# Designing a minibinder against a Chlamydomonadales SWIM-type protein

The target is a SWIM-type domain-containing protein from Chlamydomonadales.

Target sequence: MQPTTAQNATRPPRIARAGDACFAEFQELINQNPNIEIPDETLASLHMLYGKNFAKALEVVDSGGIVCFVGERTGRTVYKVPGSRPPDQYLVFPSHYCSCQSFLYDVVGRSEAVCCKHQLAARLATVLRRAVVVRMCDVELARMLLGQCE

Starting binder sequence: DEDEEEEKLLKKFQKRIKEAFKIMVKKFKKALKKSGSKEKQDEVLELVLDVFLDPEVMQKFFEIAMSGDDDFEDDDKEILEESPTMQAVKSLN

Co-folded model of the target and the binder:
């Protein structure tokens, strides 16, 4: 299965853009009232956009252990998301990468999903304030990435 | 059967992606060793973040991984090294 055209490579899918808008609105709701539950309309929208992966992502968030590494100067982020079996742990860049098999096969290879459940879980955990935030200087973050991607 | 064939394909992609990442990481580590000052080391490390967190650069790496056989051939290495990622790393040396 070949990669999509250059046009597709430089533009996010329509569903990904709708998902970004949905998360931005959800983030504003949480910022205004951090203790609210996920609104029914937000749940319905995310389920419509992401299908089965949304419910699976909520299970990942509920299990805990999602870590967000943040570069202190630039605010850049990288996630570690637990897999189903300890000690499985995946490196996640929510918009474009996860080290899990589902990302490689279903997102990149078969183009059947916009993102995997781990990418979605990282975004949900951030909005819901359930990710453990670890701050480090940008050079430490870069060195961590060099060690994780070998 | 079909499950066995899919497992082989997945392992092939995983192997090739791992090899592409090793090549990229090796180039960054070489650039860090050649850096004579903290300022140049920081430049290399900033580029690590620019590359890994850039969806277009990472998409190119996936394209290379998806396009070849089990072994990472010399042609694959040349294409990867001519990528914007590797050209940026070379400019720091």

All structures and effects on binding described here are computed predictions, not laboratory measurements.

## Design 1

Problem: The starting binder is the current lead. Its Phe21 rests against target Tyr97 and Cys149, while its Phe52 meets Phe93 and Cys149 and hydrogen-bonds through its backbone to His96. Rate isoleucine in place of Phe21 with histidine in place of Phe52: helps, hurts, or neutral?

Solution: Hurts badly, by prediction. No reliable bound arrangement emerges. The two phenyl rings probably form a hydrophobic core around target Cys149 that smaller or more polar side chains cannot fill.

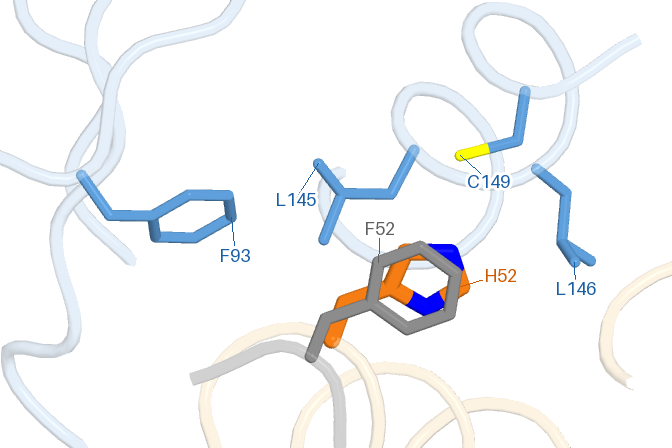
Histidine in place of binder Phe52 near target Phe93, Leu145 and Cys149, with the old side chain gray, the new one orange and target residues blue. The close-ups each come from a single predicted structure, whose polar contacts are dashed; the text follows the consensus of the predictions, so the two can differ.

## Design 2

Problem: Binder Lys29 and Asp50 form salt bridges with target Glu150 and Arg76, respectively. Would arginine in place of Lys29 with leucine in place of Asp50 bind better or worse than the current lead?

Solution: Far worse; predicted binding drops, and the binder's placement becomes uncertain. Leucine cannot balance the charge of target Arg76, a plausible cause, though the arginine may share the blame.

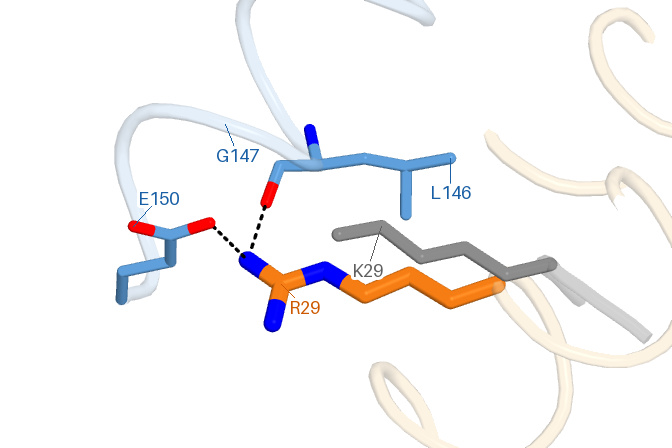
Arginine in place of binder Lys29, with target Leu146 and Glu150.

## Design 3

Problem: Binder Lys29 pairs with target Glu150, and Phe62, in the binder's third helix, lies against target Tyr97 and Phe103. Assess whether asparagine in place of Lys29 with leucine in place of Phe62 damages binding.

Solution: It doesn't; predicted binding improves, and this becomes the current lead. Asn29 only brushes target Leu146 and Glu150, so the salt bridge appears dispensable. Leu62 keeps both aromatic partners, while binder Glu6 gains target Tyr105 and Met66 gains Leu104. The smaller leucine may let the helices settle closer, but neither mutation is tested alone.

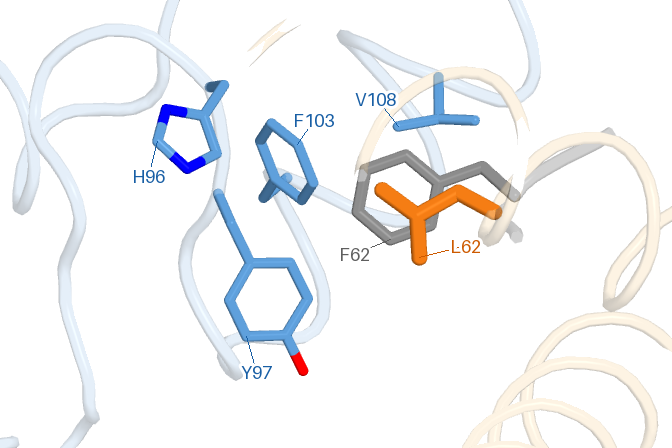
Leucine in place of binder Phe62, with target Tyr97 and Phe103.

## Design 4

Problem: In the binder's first helix, Glu6 touches target Tyr105, and Val25 sits against Leu146, Cys149 and Glu150. Does aspartate in place of Glu6 with alanine in place of Val25 make the binder less effective?

Solution: No; it is predicted to be about equally effective, and the lead stands. Ala25 only grazes valine's partners, and binder Phe13 and Gln14 leave target Leu104. New hydrogen bonds, from binder Asp6 to Tyr105 and from Asn29 to Glu150, may offset the lost packing.

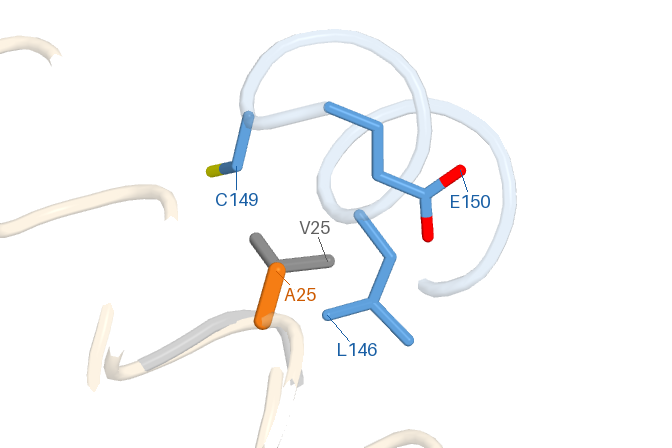
Alanine in place of binder Val25, with target Leu146, Cys149 and Glu150.

## Design 5

Problem: Binder Phe13 contacts target Leu104, and Val25 meets Leu146, Cys149 and Glu150. Does methionine in place of both Phe13 and Val25 enhance affinity over the current lead?

Solution: No, predicted affinity is diminished. Met13 skims target Leu104 and Gly109, and Met25 retains only Leu146. Since alanine was tolerated at position 25, methionine may be too long there, although losing the Phe13 ring could also matter.

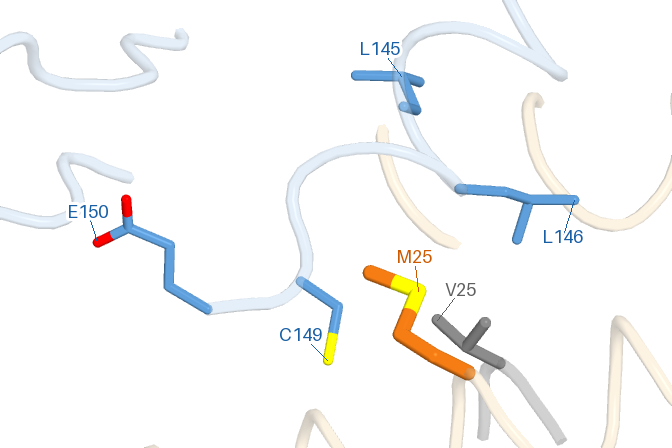
Methionine in place of binder Val25, with target Leu146, Cys149 and Glu150.

## Design 6

Problem: In the binder's second helix, Asp42 grazes target Val139, and Leu45 nestles among Val139, Ala142 and Arg143. Consider arginine in place of Asp42 with isoleucine in place of Leu45. Does this raise, lower, or preserve binding?

Solution: Preserves it, by prediction, so the lead stays. Arg42 finds no lasting partner, while Ile45 keeps target Val139 and Ala142 and trades Arg143 for Asp138. Binder Leu49 loses Arg76, and Leu62 loses Phe103. Position 42 seems peripheral, and isoleucine apparently covers the target helix adequately.

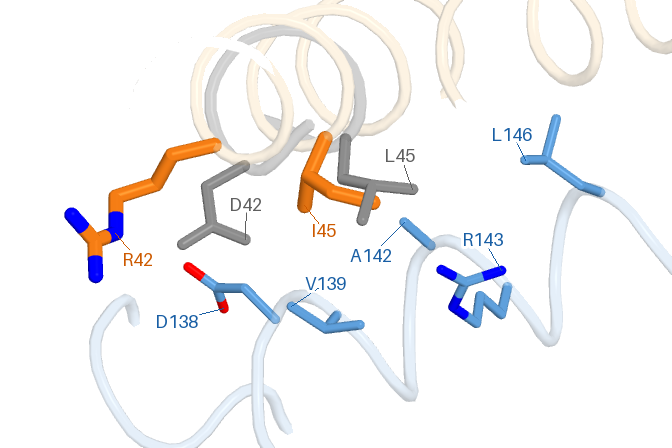
Arginine in place of binder Asp42 and isoleucine in place of Leu45, with target Asp138, Val139, Ala142 and Arg143.

## Design 7

Problem: Binder Leu49 contacts target Arg76, Asp138, Leu141 and Ala142, and Leu53 contacts Arg76 and Phe93. Rate asparagine in place of Leu49 with histidine in place of Leu53: helps, hurts, or neutral?

Solution: Helps, in the prediction, and both mutations pass into the current lead. Asn49 gives up target Leu141, keeps Arg76 and Ala142, and hydrogen-bonds to the Asp138 backbone. His53 retains leucine's partners, and binder Met58 gains Tyr97. Polar side chains probably suit this partly charged patch better than two leucines.

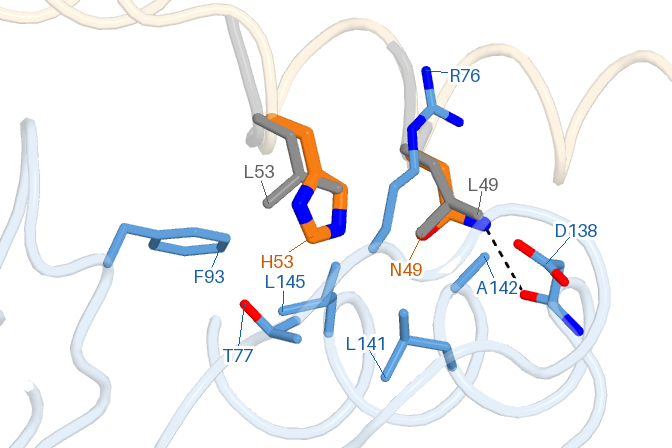
Asparagine in place of binder Leu49 and histidine in place of Leu53, with target Arg76, Phe93, Asp138 and Ala142.

## Design 8

Problem: Binder Asn29 lightly touches target Leu146 and Glu150, and Met66 leans on Val108. I'm deciding whether to order the variant with arginine in place of Asn29 and glutamate in place of Met66. Does it bind better or worse than the current lead?

Solution: Much worse; predicted binding drops. Arg29 gains a salt bridge to target Glu150 and a hydrogen bond to the Leu146 backbone, and binder Phe13 and Gln14 add contacts. But Glu66 holds no steady contact, binder Glu46 loses its salt bridge to Arg76, and Leu62 leaves Tyr97. A charge beside hydrophobic Val108 is one likely cost.

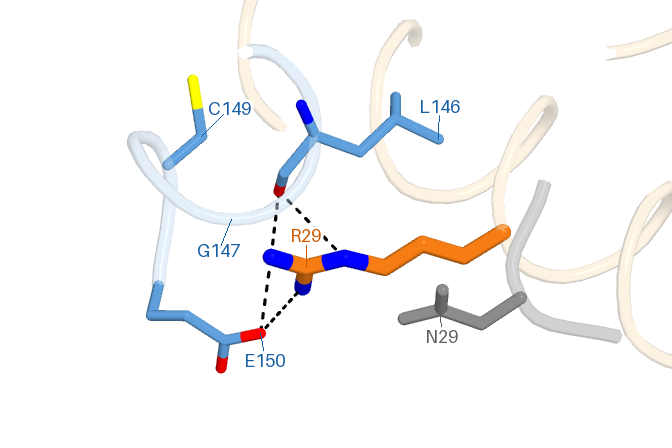
Arginine in place of binder Asn29, with target Leu146 and Glu150.

## Design 9

Problem: Binder Asn49 touches target Arg76 and Ala142 and bonds to the Asp138 backbone, while Met66 rests on Val108. Assess whether leucine in place of Asn49 with glutamate in place of Met66 damages binding.

Solution: It does; predicted binding suffers. Leu49 recovers its earlier contacts but cannot make the hydrogen bond. Glu66 only skims target Val108 and Gly109, and binder Glu46 again parts from Arg76. Both designs carrying Glu66 fall behind, which casts suspicion on it without isolating it.

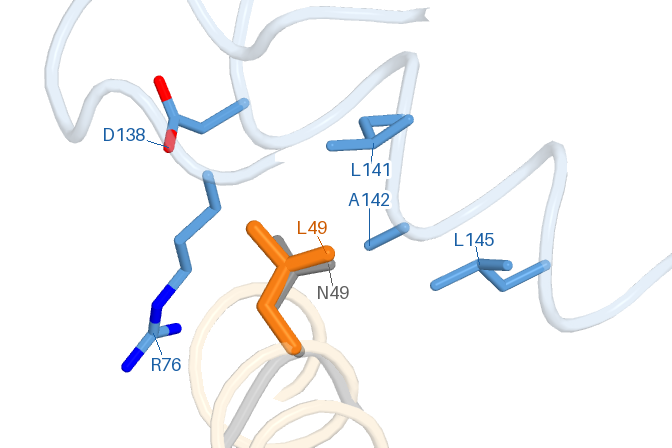
Leucine in place of binder Asn49, with target Arg76, Asp138, Leu141 and Ala142.

## Design 10

Problem: Binder Leu45 covers target Val139, Ala142 and Arg143, and Val48 adjoins Ala142 and Leu146. Does glutamine in place of Leu45 with proline in place of Val48 make the binder less effective?

Solution: Yes, far less effective by prediction, with no dependable complex. Proline lacks the backbone hydrogen that a helix needs and probably distorts the binder's second helix, while glutamine brings a polar group to a largely hydrophobic surface.

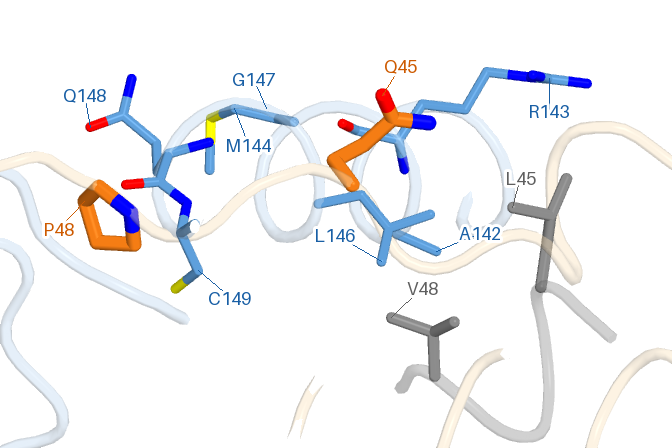
Glutamine in place of binder Leu45 and proline in place of Val48, overlaid on the lead's pose beside target Ala142, Arg143 and Leu146.

## Design 11

Problem: Binder Met58 lies against target His96 and Tyr97, and Leu62 against Tyr97 and Phe103. Does arginine in place of Met58 with methionine in place of Leu62 enhance affinity over the current lead?

Solution: No, predicted affinity is greatly diminished. Arg58 trades target His96 for Phe93, and Met62 adds Val108. Meanwhile binder Phe21 loses Cys149, Phe52 loses Phe93, and Glu46 loses Arg76. The long, charged arginine may intrude on the aromatic core and displace its neighbors.

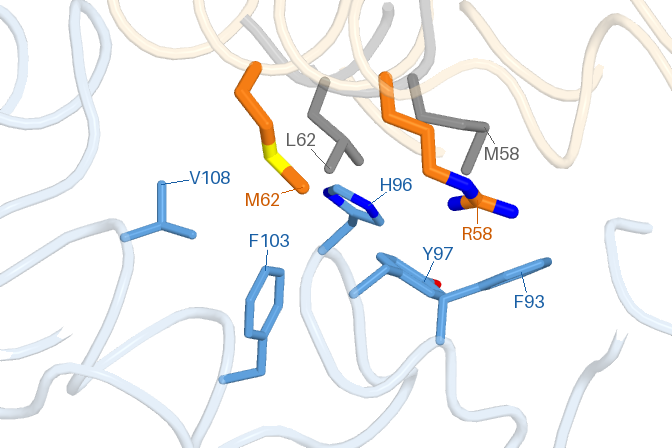
Arginine in place of binder Met58 and methionine in place of Leu62, with target Phe93, His96, Tyr97 and Phe103.

## Design 12

Problem: Binder Asn29 brushes target Leu146 and Glu150, and Asn49 bonds to the Asp138 backbone beside Arg76 and Ala142. Consider tyrosine in place of Asn29 with glutamine in place of Asn49. Does this raise, lower, or preserve binding?

Solution: Lowers it, by prediction. Tyr29 lies against target Leu146 and hydrogen-bonds to Glu150, while Gln49 keeps the backbone bond and adds Leu141. However, binder Asp42 leaves Val139, and Glu46 leaves Arg76. The larger side chains may nudge the second helix out of position.

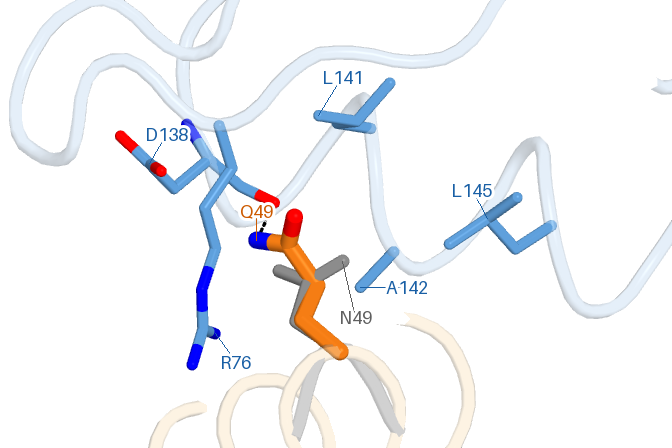
Glutamine in place of binder Asn49, with target Arg76, Asp138, Leu141 and Ala142.

## Design 13

Problem: Binder Gln14 hydrogen-bonds to target Gln101 and touches Leu104, while Met58 meets His96 and Tyr97. Rate methionine in place of Gln14 with threonine in place of Met58: helps, hurts, or neutral?

Solution: Hurts greatly, by prediction. Both new residues keep the same neighbors, but the hydrogen bond disappears. Binder Phe52 loses target Phe93, and Leu62 shifts from Tyr97 to Val108. The missing bond may matter, and short threonine may support the core less well than methionine.

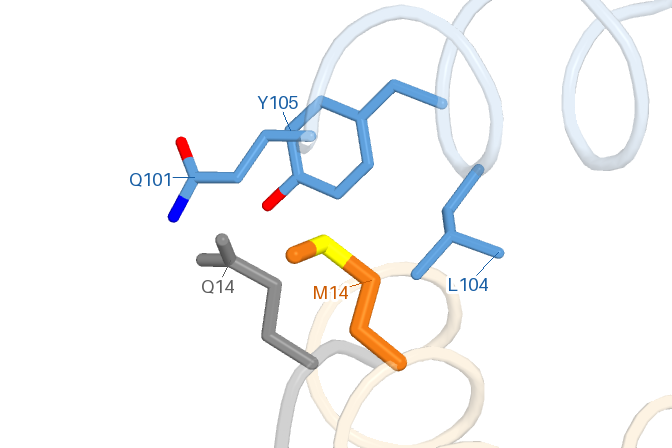
Methionine in place of binder Gln14, with target Gln101 and Leu104.

## Design 14

Problem: In the current lead, binder Glu6 forms a salt bridge with target Arg110, and Phe13 has no consistent partner. Would lysine in place of Glu6 with leucine in place of Phe13 bind better or worse?

Solution: Neither; predicted binding is about the same, and the lead holds. Lys6 rests on target Tyr105, Leu13 stays unengaged, and binder Met58 loses Tyr97. Tolerance of a charge reversal suggests that this outlying salt bridge contributes little.

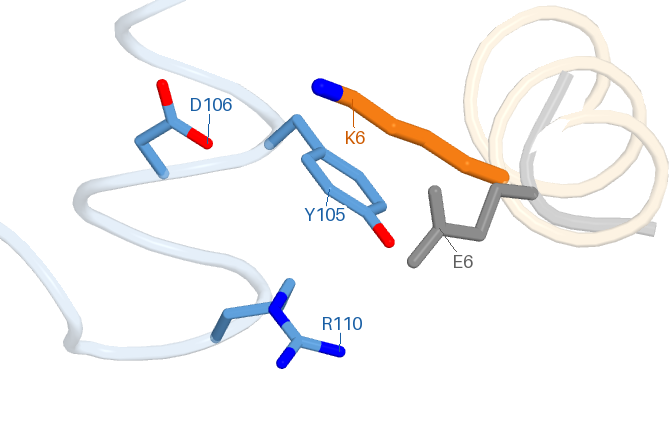
Lysine in place of binder Glu6, with target Tyr105 and Arg110.

## Design 15

Problem: Binder Ile17 sits on target Leu104, and Phe21 against Tyr97 and Cys149. Assess whether glutamine in place of Ile17 with tryptophan in place of Phe21 damages binding.

Solution: It does; predicted binding suffers. Both residues keep their partners, but binder Leu62 loses target Tyr97, and Glu46 loses Arg76. Tryptophan may crowd the core, and polar glutamine is probably a poorer match for Leu104.

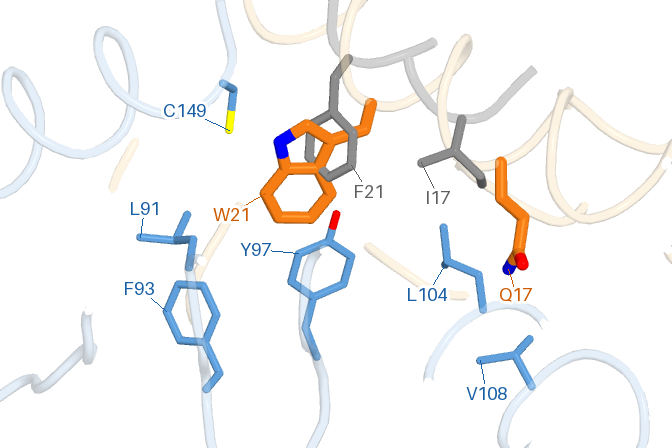
Glutamine in place of binder Ile17 and tryptophan in place of Phe21, with target Tyr97, Leu104 and Cys149.

## What this target wants from a binder

Design 7 is the best overall, carrying Asn29, Asn49, His53 and Leu62. It is predicted to bind far better than the starting binder, with a confidently modelled interface.

Final binder sequence: DEDEEEEKLLKKFQKRIKEAFKIMVKKFNKALKKSGSKEKQDEVLELVNDVFHDPEVMQKFLEIAMSGDDDFEDDDKEILEESPTMQAVKSLN

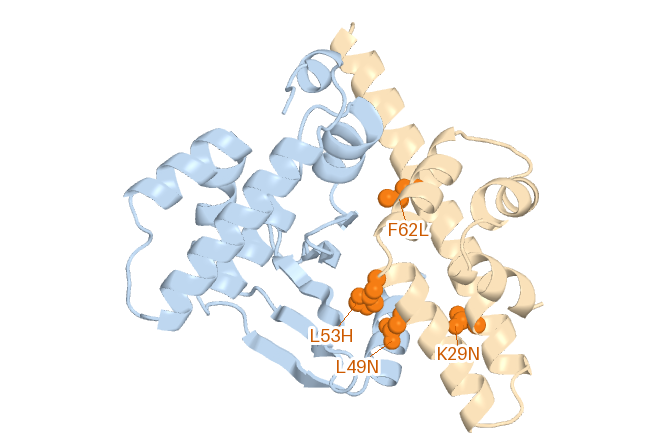
The final complex, with the target pale blue, the binder pale orange and side chains that differ from the start as orange spheres.

Because mutations come in pairs, preferences at single positions are inferences. The predictions favor a closely fitted hydrophobic core: binder Phe21 and Phe52 around target Phe93, Tyr97 and Cys149, supported by Met58 and Leu62. They also favor nonpolar side chains at binder positions 25, 45 and 48 along the target helix bearing Ala142 and Leu146, at 17 against Leu104, and at 66 against Val108.

Around target Arg76, they favor polar binder residues, with Glu46 and Asp50 for salt bridges, His53 alongside, and Asn49 reaching the Asp138 backbone. Binder Gln14 supplies a hydrogen bond to target Gln101, while positions 6, 13 and 42 appear more forgiving.

The predictions disfavor proline in the binder's second helix, charges at 58 or 66, a resized side chain at 21, and long side chains at 25 or 29. Extra contacts at the rim seem a poor trade when they loosen the core or the salt bridges to target Arg76.